Side-chain swaps in a nanobody against a HicB family antitoxin

An arginine projects from a β-strand of the target, a HicB family antitoxin of a type II toxin-antitoxin system. Together with a nearby lysine, it forms a positive patch on a surface that also offers acidic side chains, tyrosines and a loop leucine. All structures and binding outcomes described here were computed, and none was measured.

Target sequence: MKKYKIYFRINEYLMINNYEEIKGDLDSRVIAGKDEDDAISKLRKSLERYMKGTETRTYDLEIGSVEER

Starting nanobody (VHH) sequence: QVKLQESGGGLVQPGGSLRLSCASSVPVFRFHSMGWYRQAPGKQRELVAGINNGGRTRYADSVKGRFTISRDDAKNTVFLQMNSLTTEDTAVYYCNAELFYGFEAYNYWGQGTQVTVSS

Modelled complex:
């Protein structure tokens, strides 16, 4: 297993009236993985509880730079 | 310097189709996020469709099922296929690309292309 520092952002999308995009703050986590894709997949899974949508709100995870540690 | 150039806009009748292109001066796979935004006169710029570097797509509810975003890495181009157009789709359409490394975000915008849907 290798360690990866993954920079990411969670954006919010509001469906009321006009489709509104709210960009989240840039954040990072260190995740252990077999490779970069494995670490990103684990990160995505770990963030699911914070990305649960409603009828009027959805979320999307944007992956930025990834650094091997 | 990153440059984005939109093309494919124009005048079309309701029910018609257009395909917008956004050509990039650098390989599009380098961007972590790309998208199409539009702005009608007197309105705020709004997201139409987005695609991230993992290939995930997203669409405004008003265009779902009618518009398709795609990315062609070999052509360094992002496309927006627009079908079943209505007068409410009339706007200037802008291509956007974003890079973020560490805690720094870099946004690039095209100059826009006019789409007019008129009977």
């Amino acid at each position: 297993m290798k360690k990866y520092k993954i920079y990411f952002r969670i954006n919010e999308y509001l469906m009321i009236n006009n489709y509104e995009e709210i960009k989240g703050d840039l954040d990072s986590r260190v995740i252990a993985g077999k490779d970069e894709d494995d670490a990103i997949s684990k990160l995505r899974k770990s963030l699911e509880r914070y990305m649960k949508g409603t009828e009027t709100r959805t979320y999307d995870l944007e992956i930025g730079s990834v650094e091997e540690r | 310097q990153v440059k984005l150039q939109e093309s494919g806009g124009g005048l079309v009748q309701p029910g018609g189709s257009l395909r917008l292109s956004c050509a990039s001066s650098v390989p599009v796979f380098r961007f972590h996020s790309m998208g199409w935004y539009r702005q009608a006169p007197g309105k705020q710029r709004e997201l139409v469709a987005g695609i991230n570097n993992g290939g995930r797509t997203r669409y405004a509810d008003s265009v779902k099922g009618r518009f398709t975003i795609s990315r062609d890495d070999a052509k360094n181009t992002v496309f927006l296929q627009m079908n079943s157009l209505t007068t409410e789709d009339t706007a200037v359409y802008y291509c956007n690309a974003e890079l973020f490394y560490g805690f720094e975000a870099y946004n690039y915008w095209g100059q826009g292309t006019q789409v007019t849907v008129s009977s």

Residues are numbered sequentially along each chain, not by an antibody scheme. In the starting model, the binder's third complementarity-determining region (CDR3) set E98 against that patch, target R9 and K23, while F100 to F103 covered the surface around target L26 and S65. CDR1, CDR2 and the framework added further contacts. Each candidate was made from the best design so far, and its swaps were carried forward only if it replaced that design.

1. The first candidate combined F100Y and F103L in CDR3. F100 had rested on target F8, L26 and E62 to G64, with a backbone hydrogen bond to S65, while F103 lay against target Y7 and L26 to S28. The pair was predicted to impair binding severely. No reliable binding geometry emerged, so the added hydroxyl and the lost ring were both possible causes.

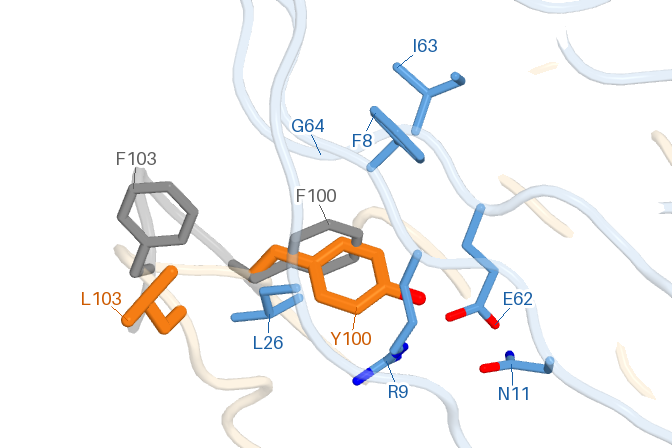
F100Y and F103L laid onto the earlier pose near target F8, L26 and E62, with old side chains gray, new ones orange and target residues blue. Throughout, dashed lines are the polar contacts of just the one model drawn; only those that persist from model to model count as bonds in the text.

2. Y59D in CDR2 accompanied E98Q. Binder Y59 had only grazed target Y19, whereas E98 formed salt bridges with target R9 and K23, close to the like-charged E62. This candidate was expected to be a much weaker binder, and its placement was uncertain. Neutralizing E98 plausibly cost the salt bridges, although Y59D may have contributed.

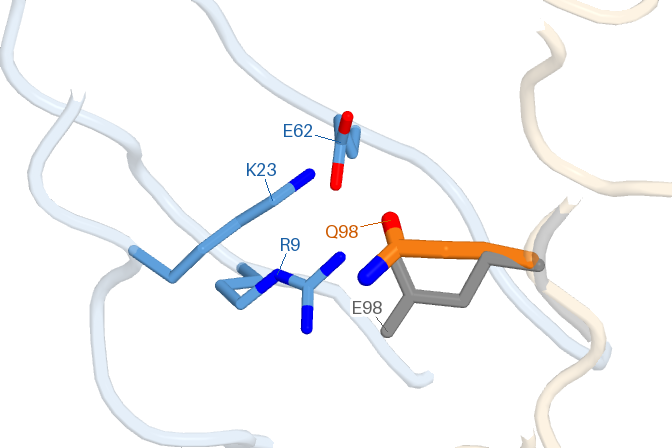
E98Q overlaid on the earlier pose beside target R9, K23 and E62.

3. H32Q changed a CDR1 residue lying against target G64, and G102V replaced a CDR3 glycine whose backbone hydrogen-bonded to target S65. By the model, the result was far less likely to bind. New contacts could not be assigned, but branched valine may have restricted a loop shape that glycine allowed.

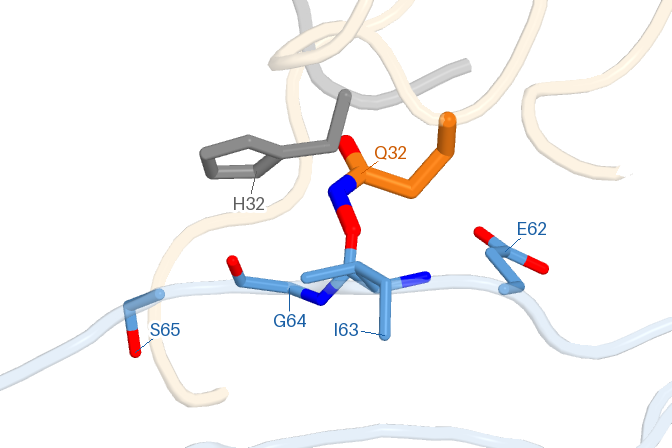
H32Q beside target E62, I63, G64 and S65.

4. N52K and R58V in CDR2 came with F100V. N52 had brushed target D60 and L61, R58 had touched target Y13 and hydrogen-bonded to Y19, and F100 had reached target L26 and E62. Together they were predicted to impair binding greatly, leaving no dependable pose. The short valines may have withdrawn support from both loops at once.

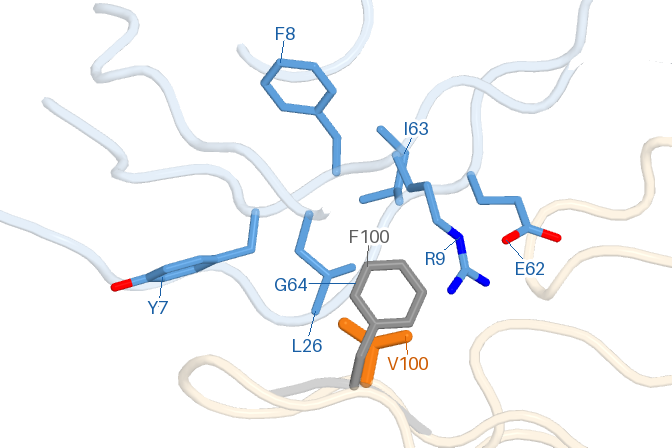
F100V on the earlier pose, among target F8, R9, L26 and E62.

5. This candidate carried Y59D, F103L and E104D. Binder Y59 and E104 had made glancing contact with target Y19 and L26, respectively, while F103 covered the target's Y7 and L26 to S28. A much weaker binder was expected. The complex was poorly defined, and losing the aromatic ring at 103 was only one possible explanation.

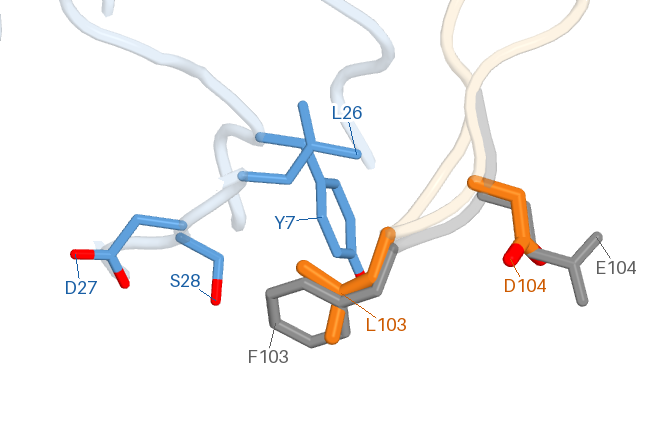
F103L and E104D near target Y7, L26, D27 and S28.

6. N52Y was joined by Y101H and A105F in CDR3. Y101 had leaned on target S65, N52 had skimmed target D60 and L61, and A105 had just reached target L26. The model made this candidate far less likely to bind and could not place it securely. Large rings may have crowded the spaces at 52 and 105.

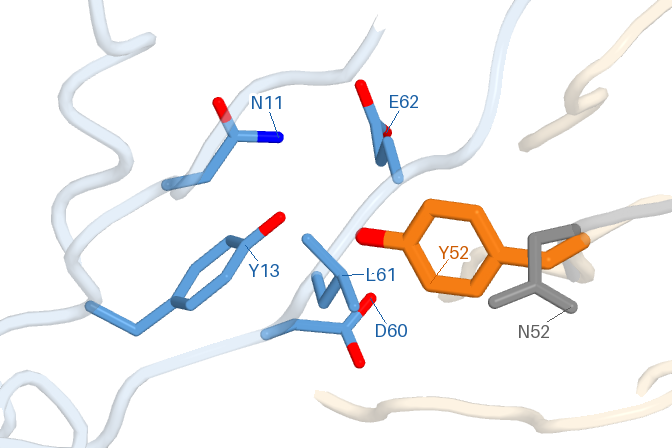
N52Y superimposed on the earlier pose near target Y13, D60 and L61.

7. G54S, E98L and F103Y were tried together. G54 in CDR2 had no lasting contact, E98 bridged target R9 and K23, and F103 met target Y7 and L26 to S28. The swaps were predicted to impair binding sharply. Without a trustworthy pose the cause remained an inference, but leucine could not have replaced the glutamate's charge pairing.

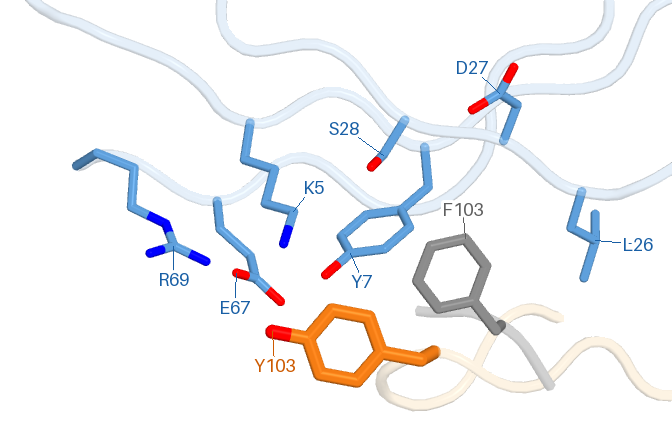
F103Y laid onto the earlier pose beside target Y7, L26, D27 and S28.

8. Next came R56W, E98D and A105F. R56 in CDR2 had touched the like-charged target R44, E98 had paired with target R9 and K23, and A105 had grazed target L26. The candidate was expected to be a far weaker binder, with no settled orientation. Any relief of repulsion may have been outweighed by added bulk or aspartate's shorter reach.

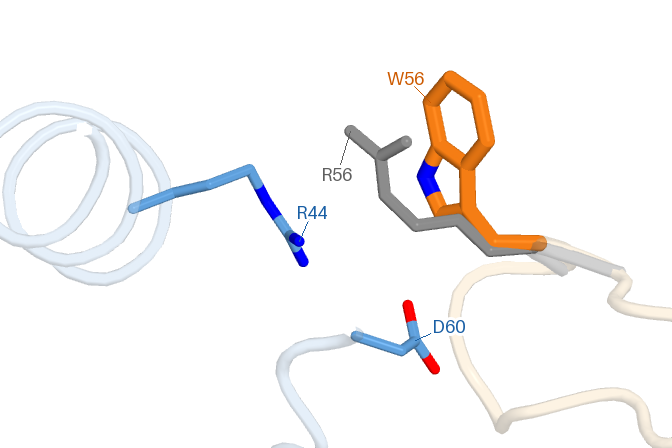
R56W on the earlier pose, with target R44 and D60.

9. F100L and G102L placed leucines in CDR3, where F100 had contacted target F8, L26 and E62 to G64, and both backbones had bonded to target S65. Binding was much less likely, by the model, and no new contacts could be trusted. As in candidate 3, losing the flexible glycine was a possible cause, though not an isolated one.

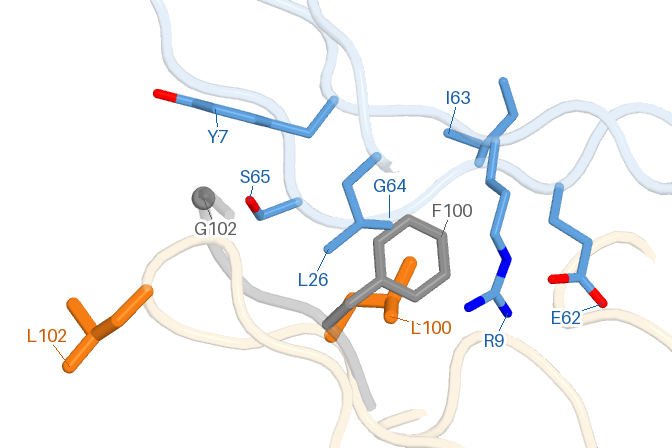
F100L and G102L overlaid on the earlier pose near target L26, E62 and S65.

10. F100Y and G102K altered the same binder positions, facing target L26 and the strand from E62 to S65. These swaps were predicted to impair binding heavily. The geometry was unresolved, but the result again fitted the idea that position 102 had little tolerance for a side chain.

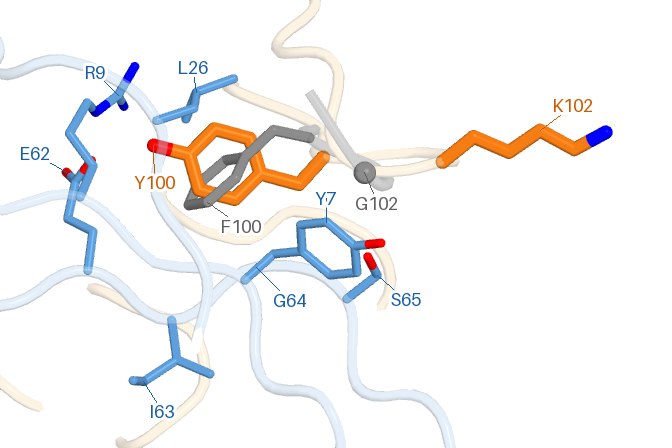
F100Y and G102K on the earlier pose beside target R9, L26, G64 and S65.

11. H32R, E98D and Y101F changed residues that had met, in turn, target G64, the R9 and K23 pair, and S65. The expectation was a much weaker binder, and the starting sequence remained the best design so far. No credible pose showed why, although a shortened acid or a long cation near the positive patch could have been responsible.

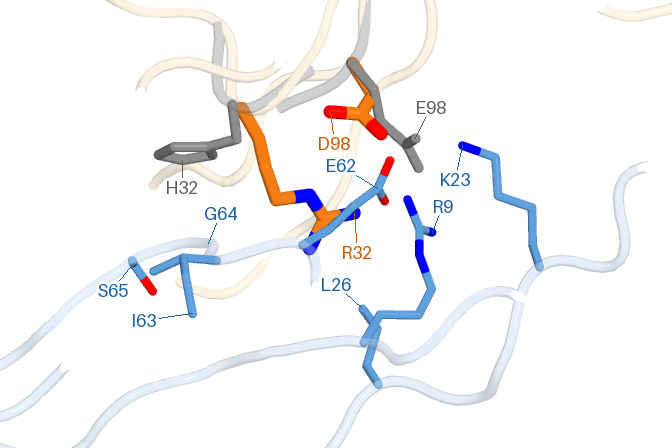
H32R and E98D laid onto the earlier pose near target R9, K23, E62 and G64.

12. H32N was paired with F103Y. H32 had rested on target G64, and F103 on target Y7 and L26 to S28. The pair was predicted to improve binding, and this became the best design so far. N32 touched target E62 and hydrogen-bonded to the I63 backbone, while Y103 kept the ring's contacts and added a hydrogen bond to target S28. The pose also shifted: binder N52 bonded to target D60, R56 met target Y13, and R58 met target E21. In the framework, Y37 lost its bond to target E21, and L47 left target Y13 and Y19. Better-matched polar groups probably helped, but neither swap could be credited alone.

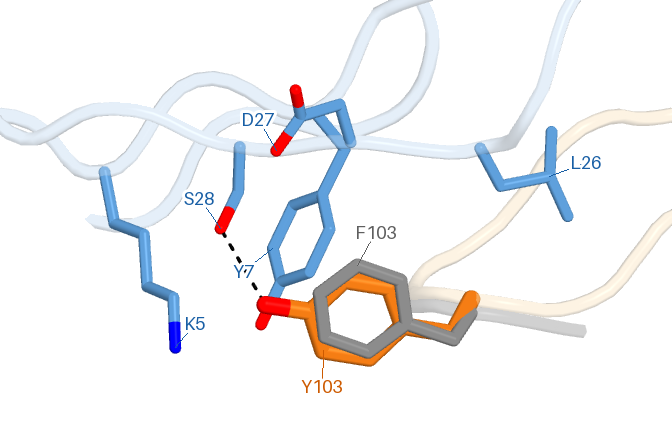
F103Y among target K5, Y7, L26, D27 and S28.

13. With N32 and Y103 now in the parent, S33T, Y103G and A105S were introduced. S33 in CDR1 had brushed target K23, A105 had brushed target R9 and L26, and Y103 had lain against target Y7 and L26 to S28. By the model, this candidate was far less likely to bind. Its placement was unreliable, and removing the entire tyrosine side chain seemed the likeliest cause.

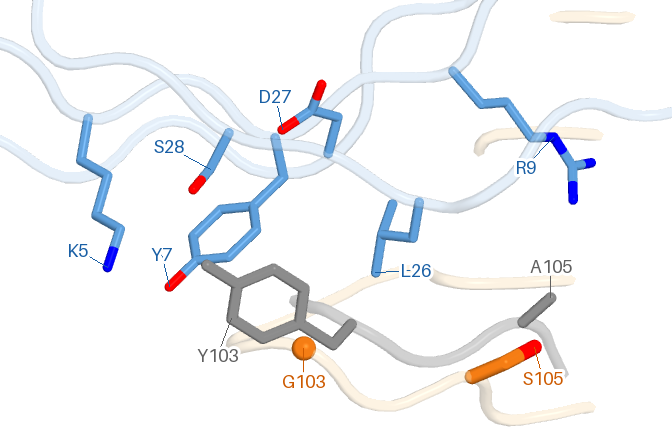
Y103G and A105S near target Y7, R9, L26 and S28.

14. R58Q, F100S and Y103F followed. Binder R58 had formed a salt bridge with target E21, F100 had contacted target Y7 to R9, L26, E62 and G64, and Y103 had bonded to target S28. A far weaker binder was expected, and no clear pose formed. Charge, nonpolar surface and a hydroxyl vanished together, so their costs could not be separated.

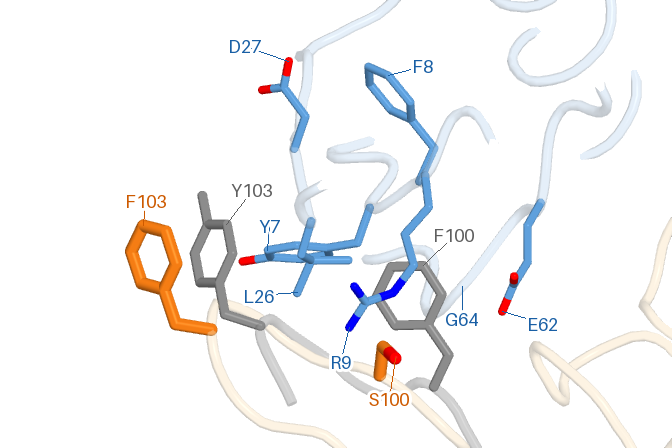
F100S and Y103F beside target Y7, R9, L26 and E62.

15. S33K, E98D and F100R all bordered the positive patch: S33 had grazed target K23, E98 had bridged it and R9, and F100 had touched target R9. They were predicted to impair binding severely. Although the new contacts were indeterminate, repulsion between the added cations and the patch was a reasonable inference.

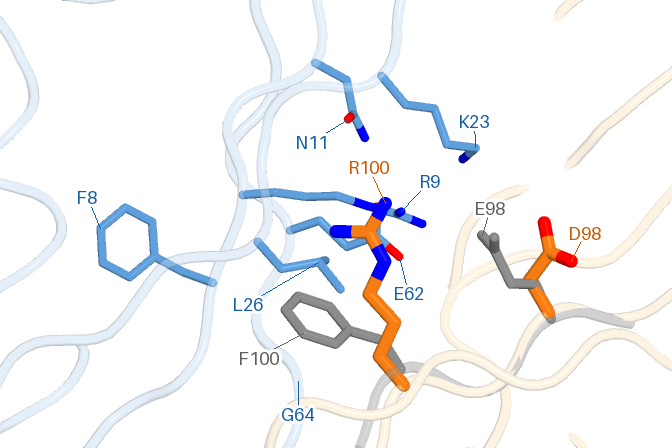
F100R and E98D superimposed on the earlier pose near target R9, K23 and E62.

16. F100Y was combined with Y101V, changing the ring beside target R9, L26 and E62 and its neighbor on target S65. The model judged binding much less likely and offered no convincing arrangement. Every candidate with Y100 had fared badly, suggesting that its hydroxyl fitted poorly, though it never appeared alone.

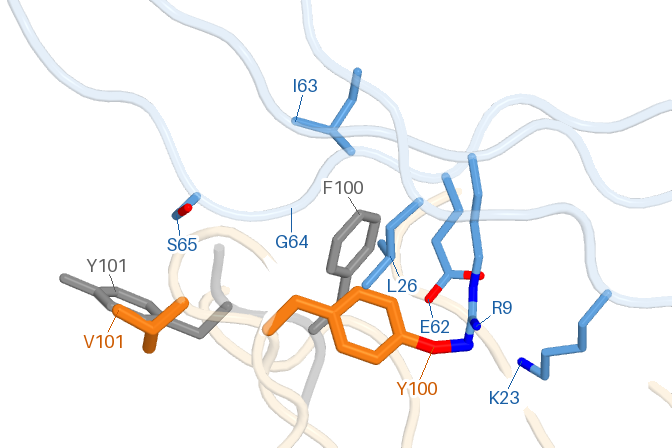
F100Y and Y101V with target R9, L26, E62 and S65.

17. G54S and Y59I changed CDR2 residues that had no persistent target contact. Binding was predicted to stay about the same, and the swaps were not carried forward. S54 hydrogen-bonded to target D60, I59 grazed target N18, and binder R56 gained a salt bridge with target D60. These additions brought no clear benefit, perhaps because polar contacts must compete with water.

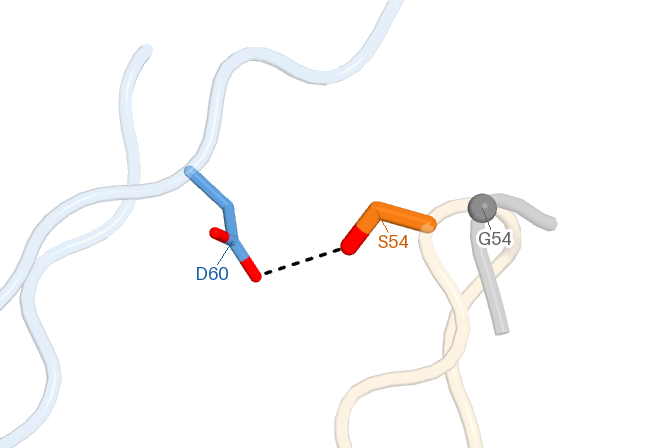
G54S beside target D60.

18. T57I and Y59I in CDR2 were combined with F100L. Binder T57 had skimmed target Y19, Y59 had no steady partner, and F100 had contacted target Y7 to R9, L26, E62 and G64. This candidate was expected to be a much stronger binder and became the best design so far. L100 nestled against target R9, L26 and E62, while neither isoleucine held a target contact. Binder R56 gained the salt bridge with target D60, but that had also appeared in candidate 17, so the contacts did not fully explain the gain. Leucine may have fitted more easily, or the isoleucines may have steadied CDR2.

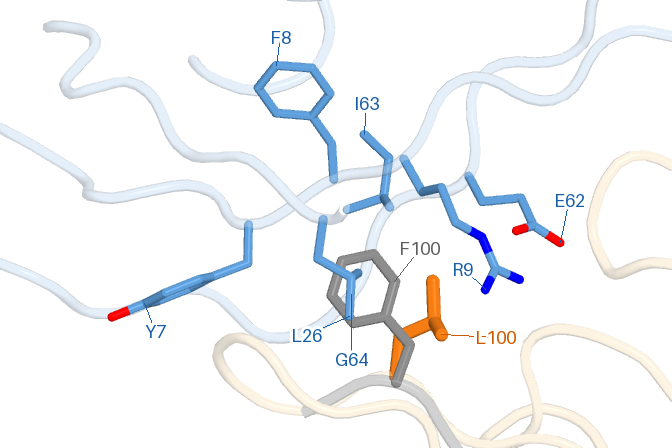
F100L among target Y7, F8, R9, L26, E62 and G64.

Candidate 18 was the best design overall. It carried H32N, T57I, Y59I, F100L and F103Y, had a confidently modelled interface, and was expected to be a far stronger binder than the starting nanobody.

Final sequence: QVKLQESGGGLVQPGGSLRLSCASSVPVFRFNSMGWYRQAPGKQRELVAGINNGGRIRIADSVKGRFTISRDDAKNTVFLQMNSLTTEDTAVYYCNAELLYGYEAYNYWGQGTQVTVSS

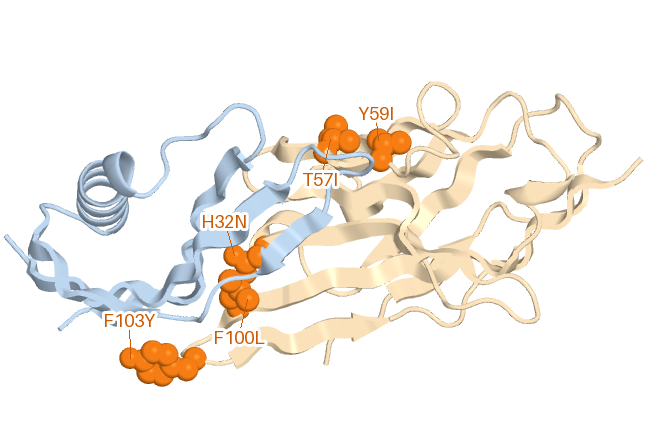
The final complex, with the target pale blue, the binder pale orange and side chains that differ from the start as orange spheres.

The predictions favored a CDR3 with glutamate at 98 to reach target R9 and K23, and a sizeable nonpolar residue at 100, leucine in the best design, against target R9, L26 and E62. Binder Y101 and G102 engaged target S65, while tyrosine at 103 covered target Y7 and L26 to S28 and hydrogen-bonded to S28. The other loops supplied polar partners: binder N32 for the target I63 backbone, N52 and R56 for target D60, and R58 for target E21. Isoleucines at binder 57 and 59 accompanied the largest gain without steady contacts of their own.

The predictions disfavored candidates that neutralized or shortened binder E98, replaced G102, removed the ring at 103, put a bulky ring at 105, or placed a small, hydroxyl-bearing or positive side chain at 100. Because every candidate carried several swaps, these preferences remain inferences from combinations.